User: What surface does this nanobody cover on its target, the immunity protein Imm1 from Allokutzneria?

Target: MVVKINSFRGGQEDPHAMTSVDVSYRSQVNGKWLEHLERINATLFDRMLAGRLPEVGRHGAIIRHRHRPVDDRDPSERELIFGVRNGRAALYYTDETGAWYSRGPTPASPDELVYADLEFPAHCEISLINLAHALAEFFDTQTRPACVSWQEADF

Starting nanobody: EVQLLESGGGEVQPGGSLRLSCAASGFKFRHATMSWYRQAPGKQREWVSTIRGIGFTYYAESVKGRFTISRDNAKNTLYLQMSSLRAEDTAVYYCAARIPRRSSPRLIRYWGQGTLVTVKP

In silico complex, binder last:
């Protein structure tokens, strides 16, 4: 099912039209891993939410806002990672205050809880629609999305 | 307890290569974001490279194209392959891990003891 993006960020002029993010993800072709980095603006981000989440999230994706005032600092200090598997999704978020996994309404499949090559807790799964909402909020706010529930990471 | 133990430092000629290792224990290595930092004499510790649990890598501009970070999740080991070494790469290199703990109000970065790399003039 393709998630329609226009409902996630509204139809009016986007106040974040100059905002961009880096989206890093992987694909596998003939057993070889290919890494992708897309620097995308609001329009391209909306298109990603509408139709590319299963592709982009298949082997894990990282969304990071560009830090214009920071030169050579570790860019991993504030990131949102997501994975998509079998029409379901999971999120991992970090910032200076901690790390969290998504928390969904139902227990995940008992057989495998690996998204984005990471082991996730049992109640991590959310819908693709809720993934799109969370990603849209992260794009707009640069903070941990409030539109989904979270559980603290401890590893 | 979290332990990070670097090895592989030493002396090398300009243009040479060196491979650093960091053996990790005490946490779920596969989930952790792992980094290399370095500190040259008289300078502040600076970020060199980072690798996420899902394999994505990031590099400081000063080392792009010369250094390669990698990890072996089966061996709980982080690596830094350094090539085309220059005098300004002389520093103590530190392995670092970002590990969430319920007992901490902040995401804690843990450090190894460091391994010295000297690039001879």
């Amino acid at each position: 099912m393709v998630v329609k993006i226009n409902s996630f960020r509204g139809g009016q002029e986007d106040p974040h039209a100059m905002t961009s993010v880096d989206v890093s993800y992987r694909s596998q072709v003939n057993g070889k891993w290919l890494e992708h980095l897309e620097r995308i603006n609001a329009t391209l981000f909306d298109r990603m939410l509408a139709g590319r989440l299963p592709e982009v999230g298949r082997h894990g994706a990282i969304i990071r806002h560009r830090h214009r005032p920071v030169d050579d600092r570790d860019p991993s200090e504030r990131e949102l990672i997501f994975g998509v598997r079998n029409g379901r999704a999971a999120l991992y978020y970090t910032d200076e205050t901690g790390a969290w996994y998504s928390r969904g309404p139902t227990p995940a499949s008992p057989d495998e809880l690996v998204y984005a090559d990471l082991e996730f807790p049992a109640h991590c799964e959310i819908s693709l629609i809720n993934l799109a909402h969370a990603l849209a909020e992260f794009f707009d706010t640069q903070t941990r999305p409030a539109c989904v529930s979270w559980q603290e990471a401890d590893f | 307890e979290v332990q990070l133990l670097e090895s592989g430092g030493g002396e090398v000629q300009p243009g040479g290569s060196l491979r650093l290792s960091c053996a990790a224990s005490g946490f779920k290595f596969r989930h952790a974001t792992m980094s290399w930092y370095r500190q040259a004499p008289g300078k502040q510790r600076e970020w060199v490279s980072t690798i996420r649990g899902i394999g994505f890598t990031y590099y400081a501009e000063s080392v792009k194209g010369r250094f390669t970070i990698s990890r072996d999740n089966a061996k709980n080991t982080l690596y830094l392959q350094m090539s085309s070494l220059r005098a300004e790469d002389t520093a103590v290199y530190y392995c670092a891990a970002r590990i969430p703990r319920r007992s901490s109000p902040r995401l804690i970065r843990y450090w190894g003891q460091g391994t010295l790399v000297t690039v001879k003039p």

Model: It covers a set of strands and their neighboring loops. With each chain numbered sequentially, rather than by an antibody scheme, the binder's CDR2 lies over target I62, E79 and L118, while CDR1 and CDR3 meet around target F155. Framework W47 rests on the target loop from D72 to P75. Every structure and effect on binding here is a computed prediction, not a measurement.

User: Taking that as the baseline, what do K28→S and R98→N do?

Model: The pair scores far below the start and is dropped. Binder K28 originally lies against target F155 with a hydrogen bond between their backbones, and binder R98 bonds to the backbone of target S76 and E77. The mutant cannot be placed reliably on the target, so its contacts offer no explanation.

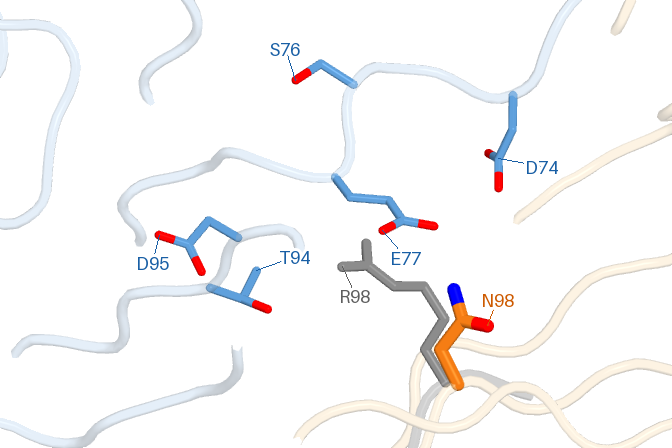
R98→N near target S76 and E77, with the old side chain gray, the new one orange and target residues blue. Dashes in these pictures mark polar contacts in a single prediction; some don't hold up in repeat predictions, and the text doesn't count them.

User: What about Y58→E with R98→L?

Model: This step is predicted to improve binding and becomes the baseline. Binder Y58 touches target P75 and hydrogen-bonds to E79, whereas the glutamate forms a salt bridge with target R64. Binder L98 gives up arginine's hydrogen bonds and only grazes target S76 and F155. The new charge pair plausibly helps, but neither mutation is tested alone.

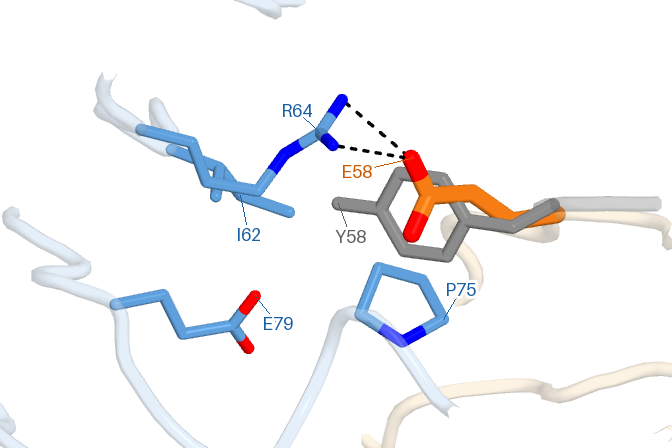
Y58→E among target I62, R64, P75 and E79.

User: How do T50→N and R109→D fare?

Model: They score far below the baseline, which stays. Binder T50 hydrogen-bonds to target D74, and binder R109 pairs with target D74 and E77. Neither replacement holds a stable contact, the pose shifts, and the bridge to target R64 disappears. An acid may be poorly suited to this largely acidic loop.

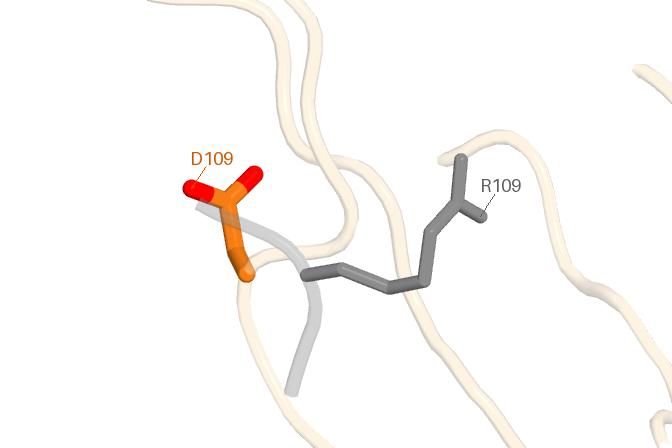
R109→D, with the old binder laid onto the new pose and no target residue near enough to draw.

User: And H31→N with R106→K?

Model: These score above the baseline, and both are carried forward. Binder N31 keeps histidine's contacts with target E119 and F155 and adds hydrogen bonds, absent from the preceding baseline, to target Y101 and the E119 backbone. Binder K106 retains arginine's salt bridge with target E152. The amide, able to donate and accept hydrogen bonds, looks the likelier contributor, though that is an inference.

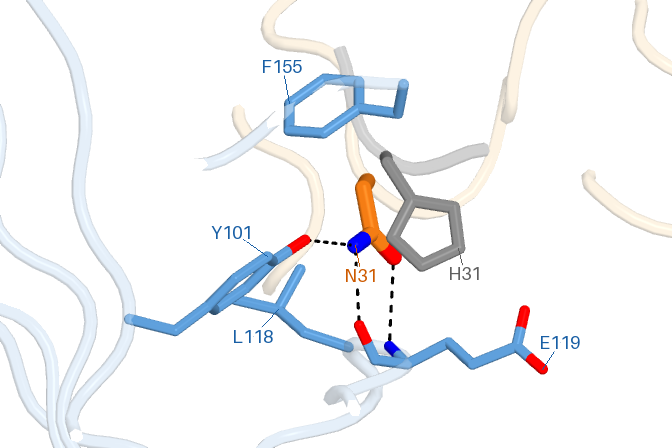
H31→N beside target Y101, L118, E119 and F155.

User: What does A32→L do alone?

Model: It is predicted to impair binding, so alanine stays. Both side chains touch target F155, but with leucine, binder I99 loses its own contact there and binder R101 loses a salt bridge with target D154. The extra bulk probably displaces its neighbors.

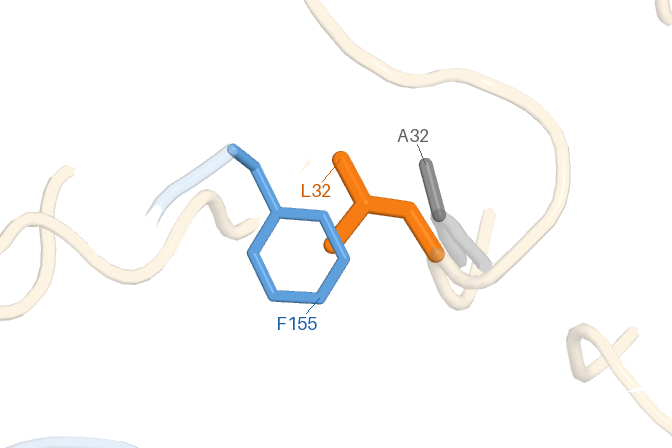
A32→L next to target F155.

User: Suppose the step is I54→L and E58→D?

Model: It scores about level with the baseline and is not adopted. Binder L54 keeps the backbone hydrogen bond to target R26 and the hydrophobic contacts with I62, I81, A116 and L118, adding G60 and A61. Binder D58 still reaches target R64. Similar chemistry appears to do a similar job.

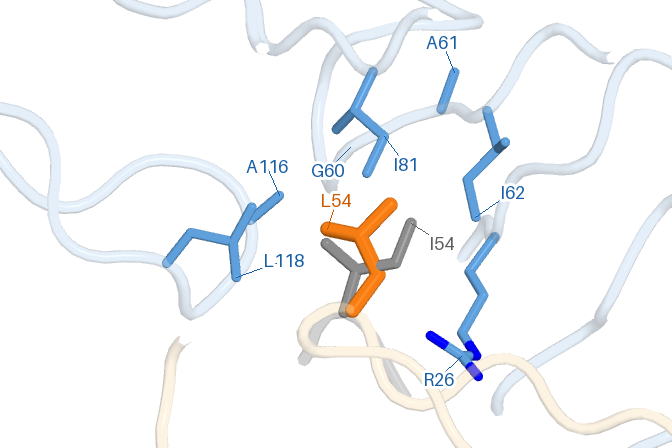
I54→L amid target R26, I62, I81, A116 and L118.

User: What happens with P100→F and R102→N?

Model: The design scores below the baseline and is set aside. Binder P100 sits against target A99, A153 and F155, with a backbone hydrogen bond to F155. In a shifted pose, phenylalanine reaches target T94 and G98 but loses A153 and that bond. Binder position 102 leaves target D154 and merely brushes E152. Proline's compact ring may seat CDR3 better, though either mutation could be responsible.

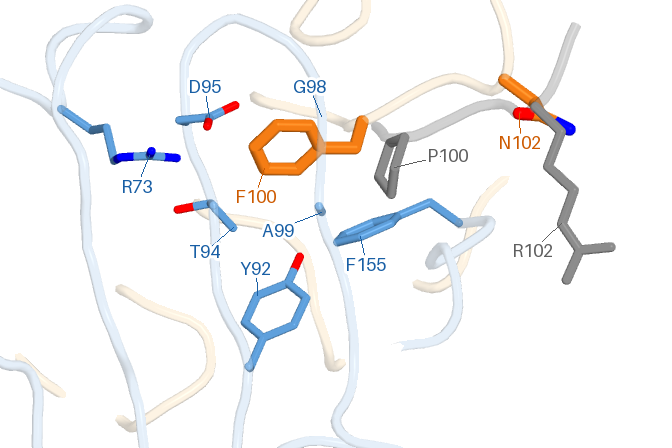
P100→F and R102→N, with target T94, G98, A99 and F155.

User: How about I54→Q and L98→D?

Model: Together they are expected to impair binding, so neither is kept. Binder Q54 touches the same target residues as isoleucine, but puts a polar amide on a hydrophobic patch, where shedding water is probably costly. Binder position 98 goes from skimming target S76 and F155 to resting on P75. The pose also moves, separating binder A32 from target F155.

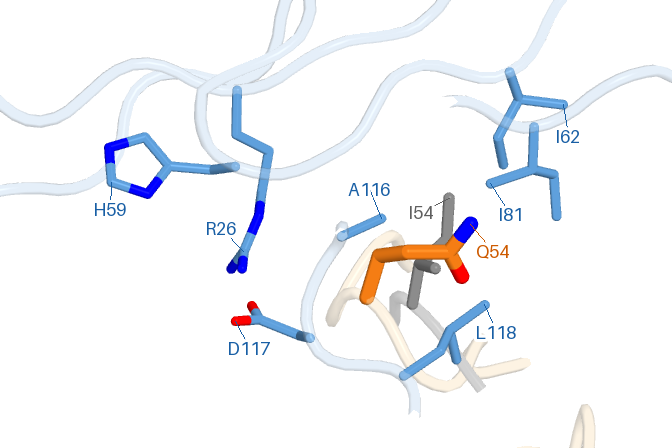
I54→Q facing target R26, I62, I81, A116 and L118.

User: What comes of A32→S with R109→D?

Model: This combination scores below the baseline and is discarded. Binder S32 makes only faint contact with target F155, which alanine sits against. Binder position 109 trades a salt bridge with target D74 for one with R73. The reversed charge finds a partner, yet a new salt bridge need not mean a better design.

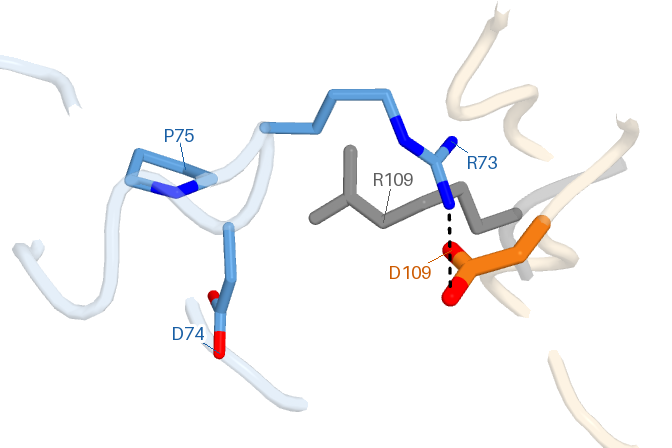
R109→D by target R73, D74 and P75.

User: And if A32→S comes with L107→M?

Model: Predicted binding is essentially unchanged, and the baseline stands. Serine again hardly reaches target F155, while methionine touches target G98 just as leucine does. Since serine is tolerated here, R109→D is the likelier cause of the previous step's loss.

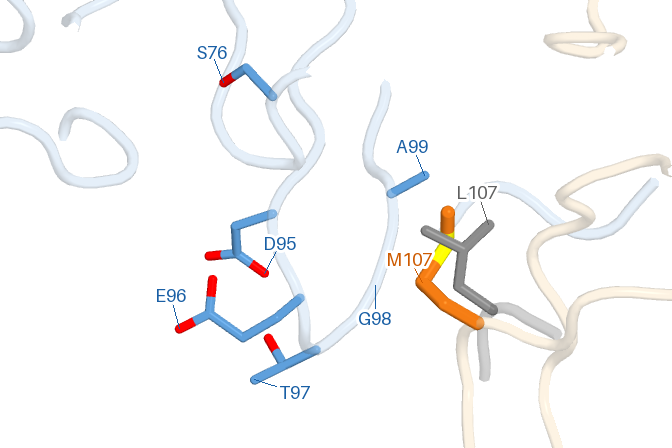
L107→M near target S76 and the stretch from D95 to A99.

User: What is the effect of N31→L and R102→K?

Model: They impair binding in the prediction and are not retained. Binder L31 still touches target F155, but its hydrocarbon side chain cannot make asparagine's hydrogen bonds to target Y101 and the E119 backbone. Binder K102 preserves the contact with target D154, which points to the missing polar bonds as the probable cost.

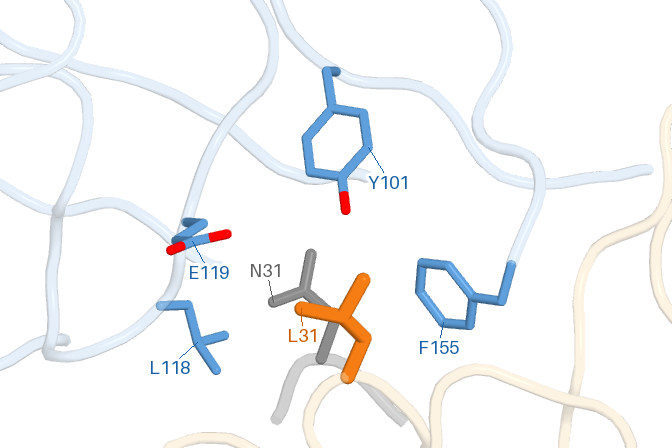
N31→L with target Y101, L118, E119 and F155.

User: What about R52→Y by itself?

Model: It scores far above the baseline and takes its place. Binder R52 forms a salt bridge with target E79, but also sits close to the positive charge of target R64. Tyrosine hydrogen-bonds to both, keeps the contact with target I62 and extends to I81. Elsewhere, binder Y37 gains a hydrogen bond to target D72, and binder W47 meets target V70.

The gain belongs to this single mutation. A likely reason is that tyrosine removes the repulsion while suiting a mixed surface, with a ring for the isoleucines and a neutral hydroxyl for the opposite charges.

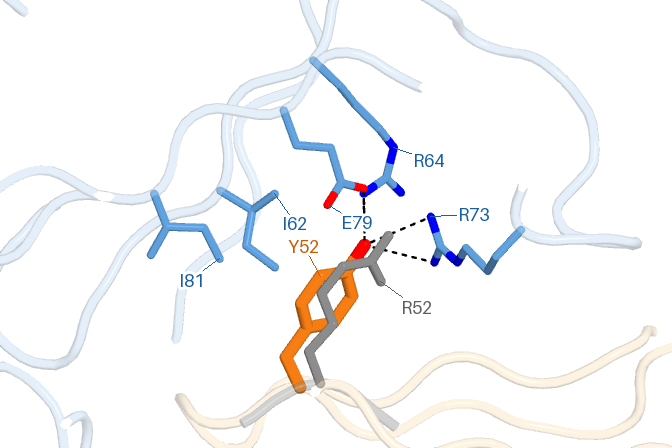
R52→Y among target I62, R64, R73, E79 and I81.

User: From there, how do G55→L and I99→L compare?

Model: They fall far below the new baseline and are dropped. Binder G55 only skims target R26 and E35, whereas leucine leans on R26. Binder position 99 touches target F155 either way, but binder K28 and N31 no longer lie against that residue, and the Y37 bond to target D72 goes. One or both leucines may disturb how the binder sits.

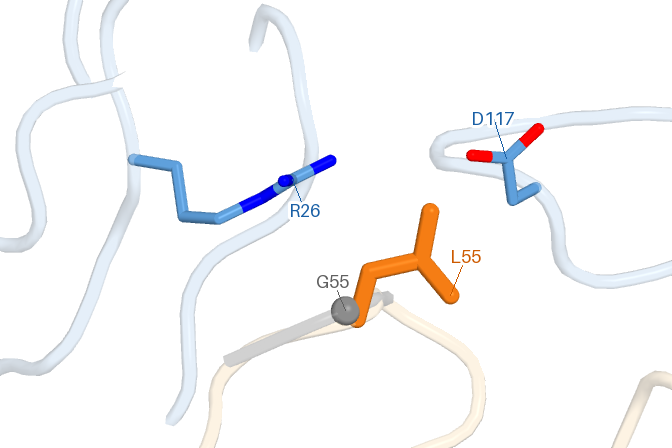
G55→L beside target R26 and D117.

User: What if G55→N is paired with E58→Y?

Model: The result is roughly a tie, so the baseline is unchanged. Binder N55, like glycine, scarcely meets the target. Binder Y58 exchanges the salt bridge with target R64 for a hydrogen bond to S24, while binder K28 gains a bridge with target E119. These changes may offset one another, and the acid at 58 appears replaceable here.

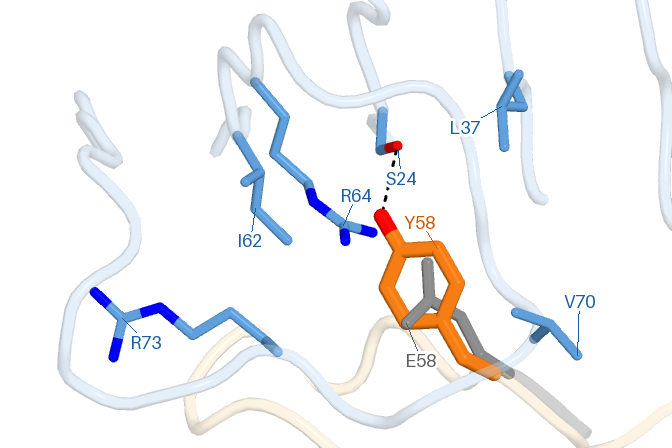
E58→Y near target S24, I62, R64 and V70.

User: How does Y52→R with S104→L turn out?

Model: It is predicted to impair binding greatly and is rejected. Binder R52 regains its salt bridge with target E79, but again lies near target R64 and loses I81. Binder Y37 also releases target D72. Neither residue at binder position 104 makes a lasting contact, so losing the tyrosine is the likely cause.

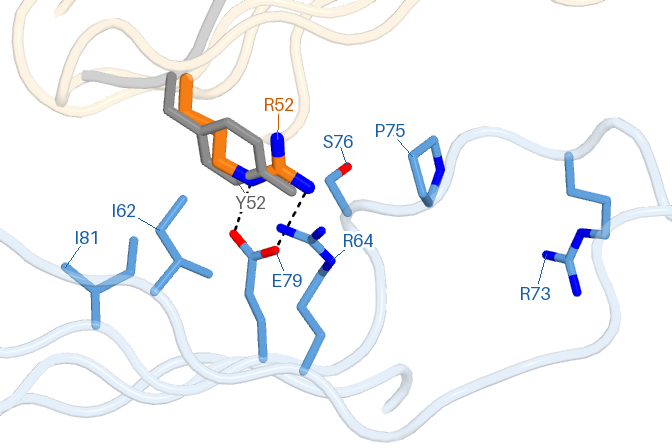
Y52→R surrounded by target I62, R64, E79 and I81.

User: And R101→Y with L107→H?

Model: That step scores far below the baseline, so it is left behind. Binder R101 lightly touches target D154 and F155, and tyrosine finds no consistent partner. Binder L107 rests on target T94, while histidine just grazes S76. Binder Y37 loses target D72 as well. The small local changes do not readily explain so large a drop.

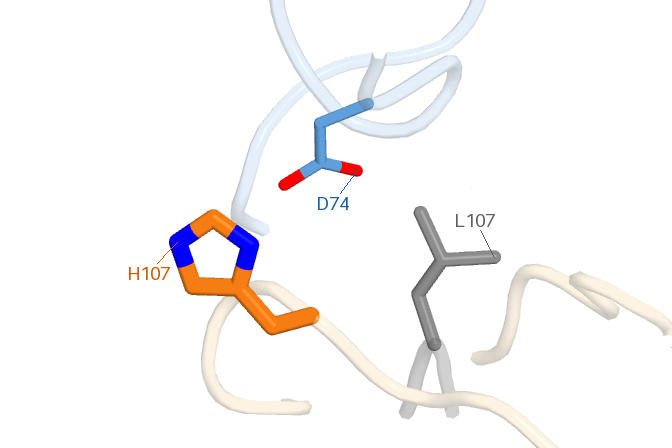
L107→H and target D74, with the old binder laid onto the new pose.

User: What do Y52→R and I54→L give together?

Model: Modelled binding is severely impaired, and the baseline holds. Binder L54 keeps all of isoleucine's contacts and adds target I81. Binder R52 swaps tyrosine's hydrogen bond to target R64 for a close approach of like charges, and binder Y37 again parts from target D72. Leucine at 54 is tolerated in an earlier pair, so the evidence points to arginine.

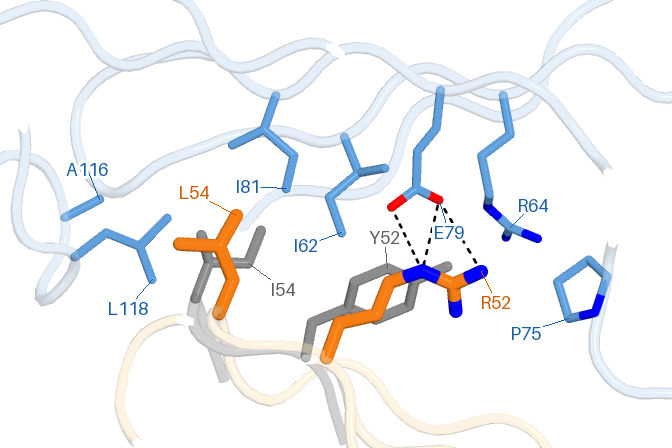
I54→L and Y52→R, with target I62, R64, E79, I81 and L118.

User: Which design comes out best overall?

Model: The one carrying H31→N, R52→Y, Y58→E, R98→L and R106→K. It scores far above the start and its interface is predicted with confidence, though whether it really binds is unknown.

Final nanobody: EVQLLESGGGEVQPGGSLRLSCAASGFKFRNATMSWYRQAPGKQREWVSTIYGIGFTEYAESVKGRFTISRDNAKNTLYLQMSSLRAEDTAVYYCAALIPRRSSPKLIRYWGQGTLVTVKP

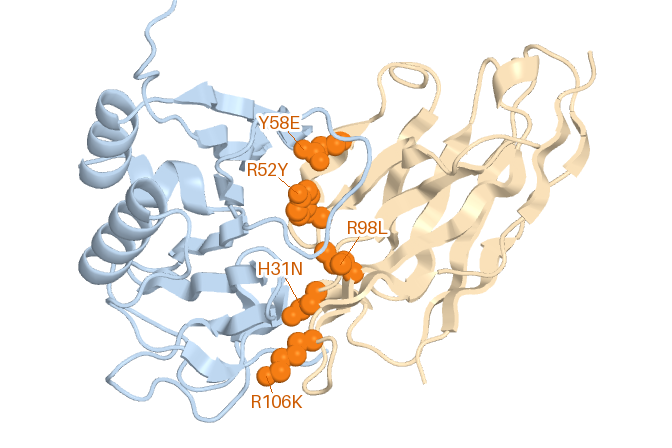
The whole final complex, with the target pale blue, the binder pale orange and side chains that differ from the start as orange spheres.

User: So what does this target want from a binder?

Model: The predictions most clearly favor tyrosine at binder position 52, covering target I62 and I81 while bonding to both R64 and E79. Nearby, they favor isoleucine or leucine at binder 54 for the hydrophobic patch around target I62, A116 and L118. Binder 58 is more permissive: either acid pairs with target R64, and tyrosine appears in a design that ties.

Around target F155, the favored arrangement is a hydrogen-bonding asparagine at binder 31, a small residue at 32, and close contact from K28, I99 and P100. At the target's acidic loop, it is binder R109 together with the aromatic framework residues Y37 and W47.

The predictions argue most directly against arginine at binder 52 and leucine's bulk at 32. Less certainly, because the mutations come in pairs, they disfavor an acid at 109, a polar side chain at 54, a purely hydrophobic one at 31, and a large ring in place of proline at 100.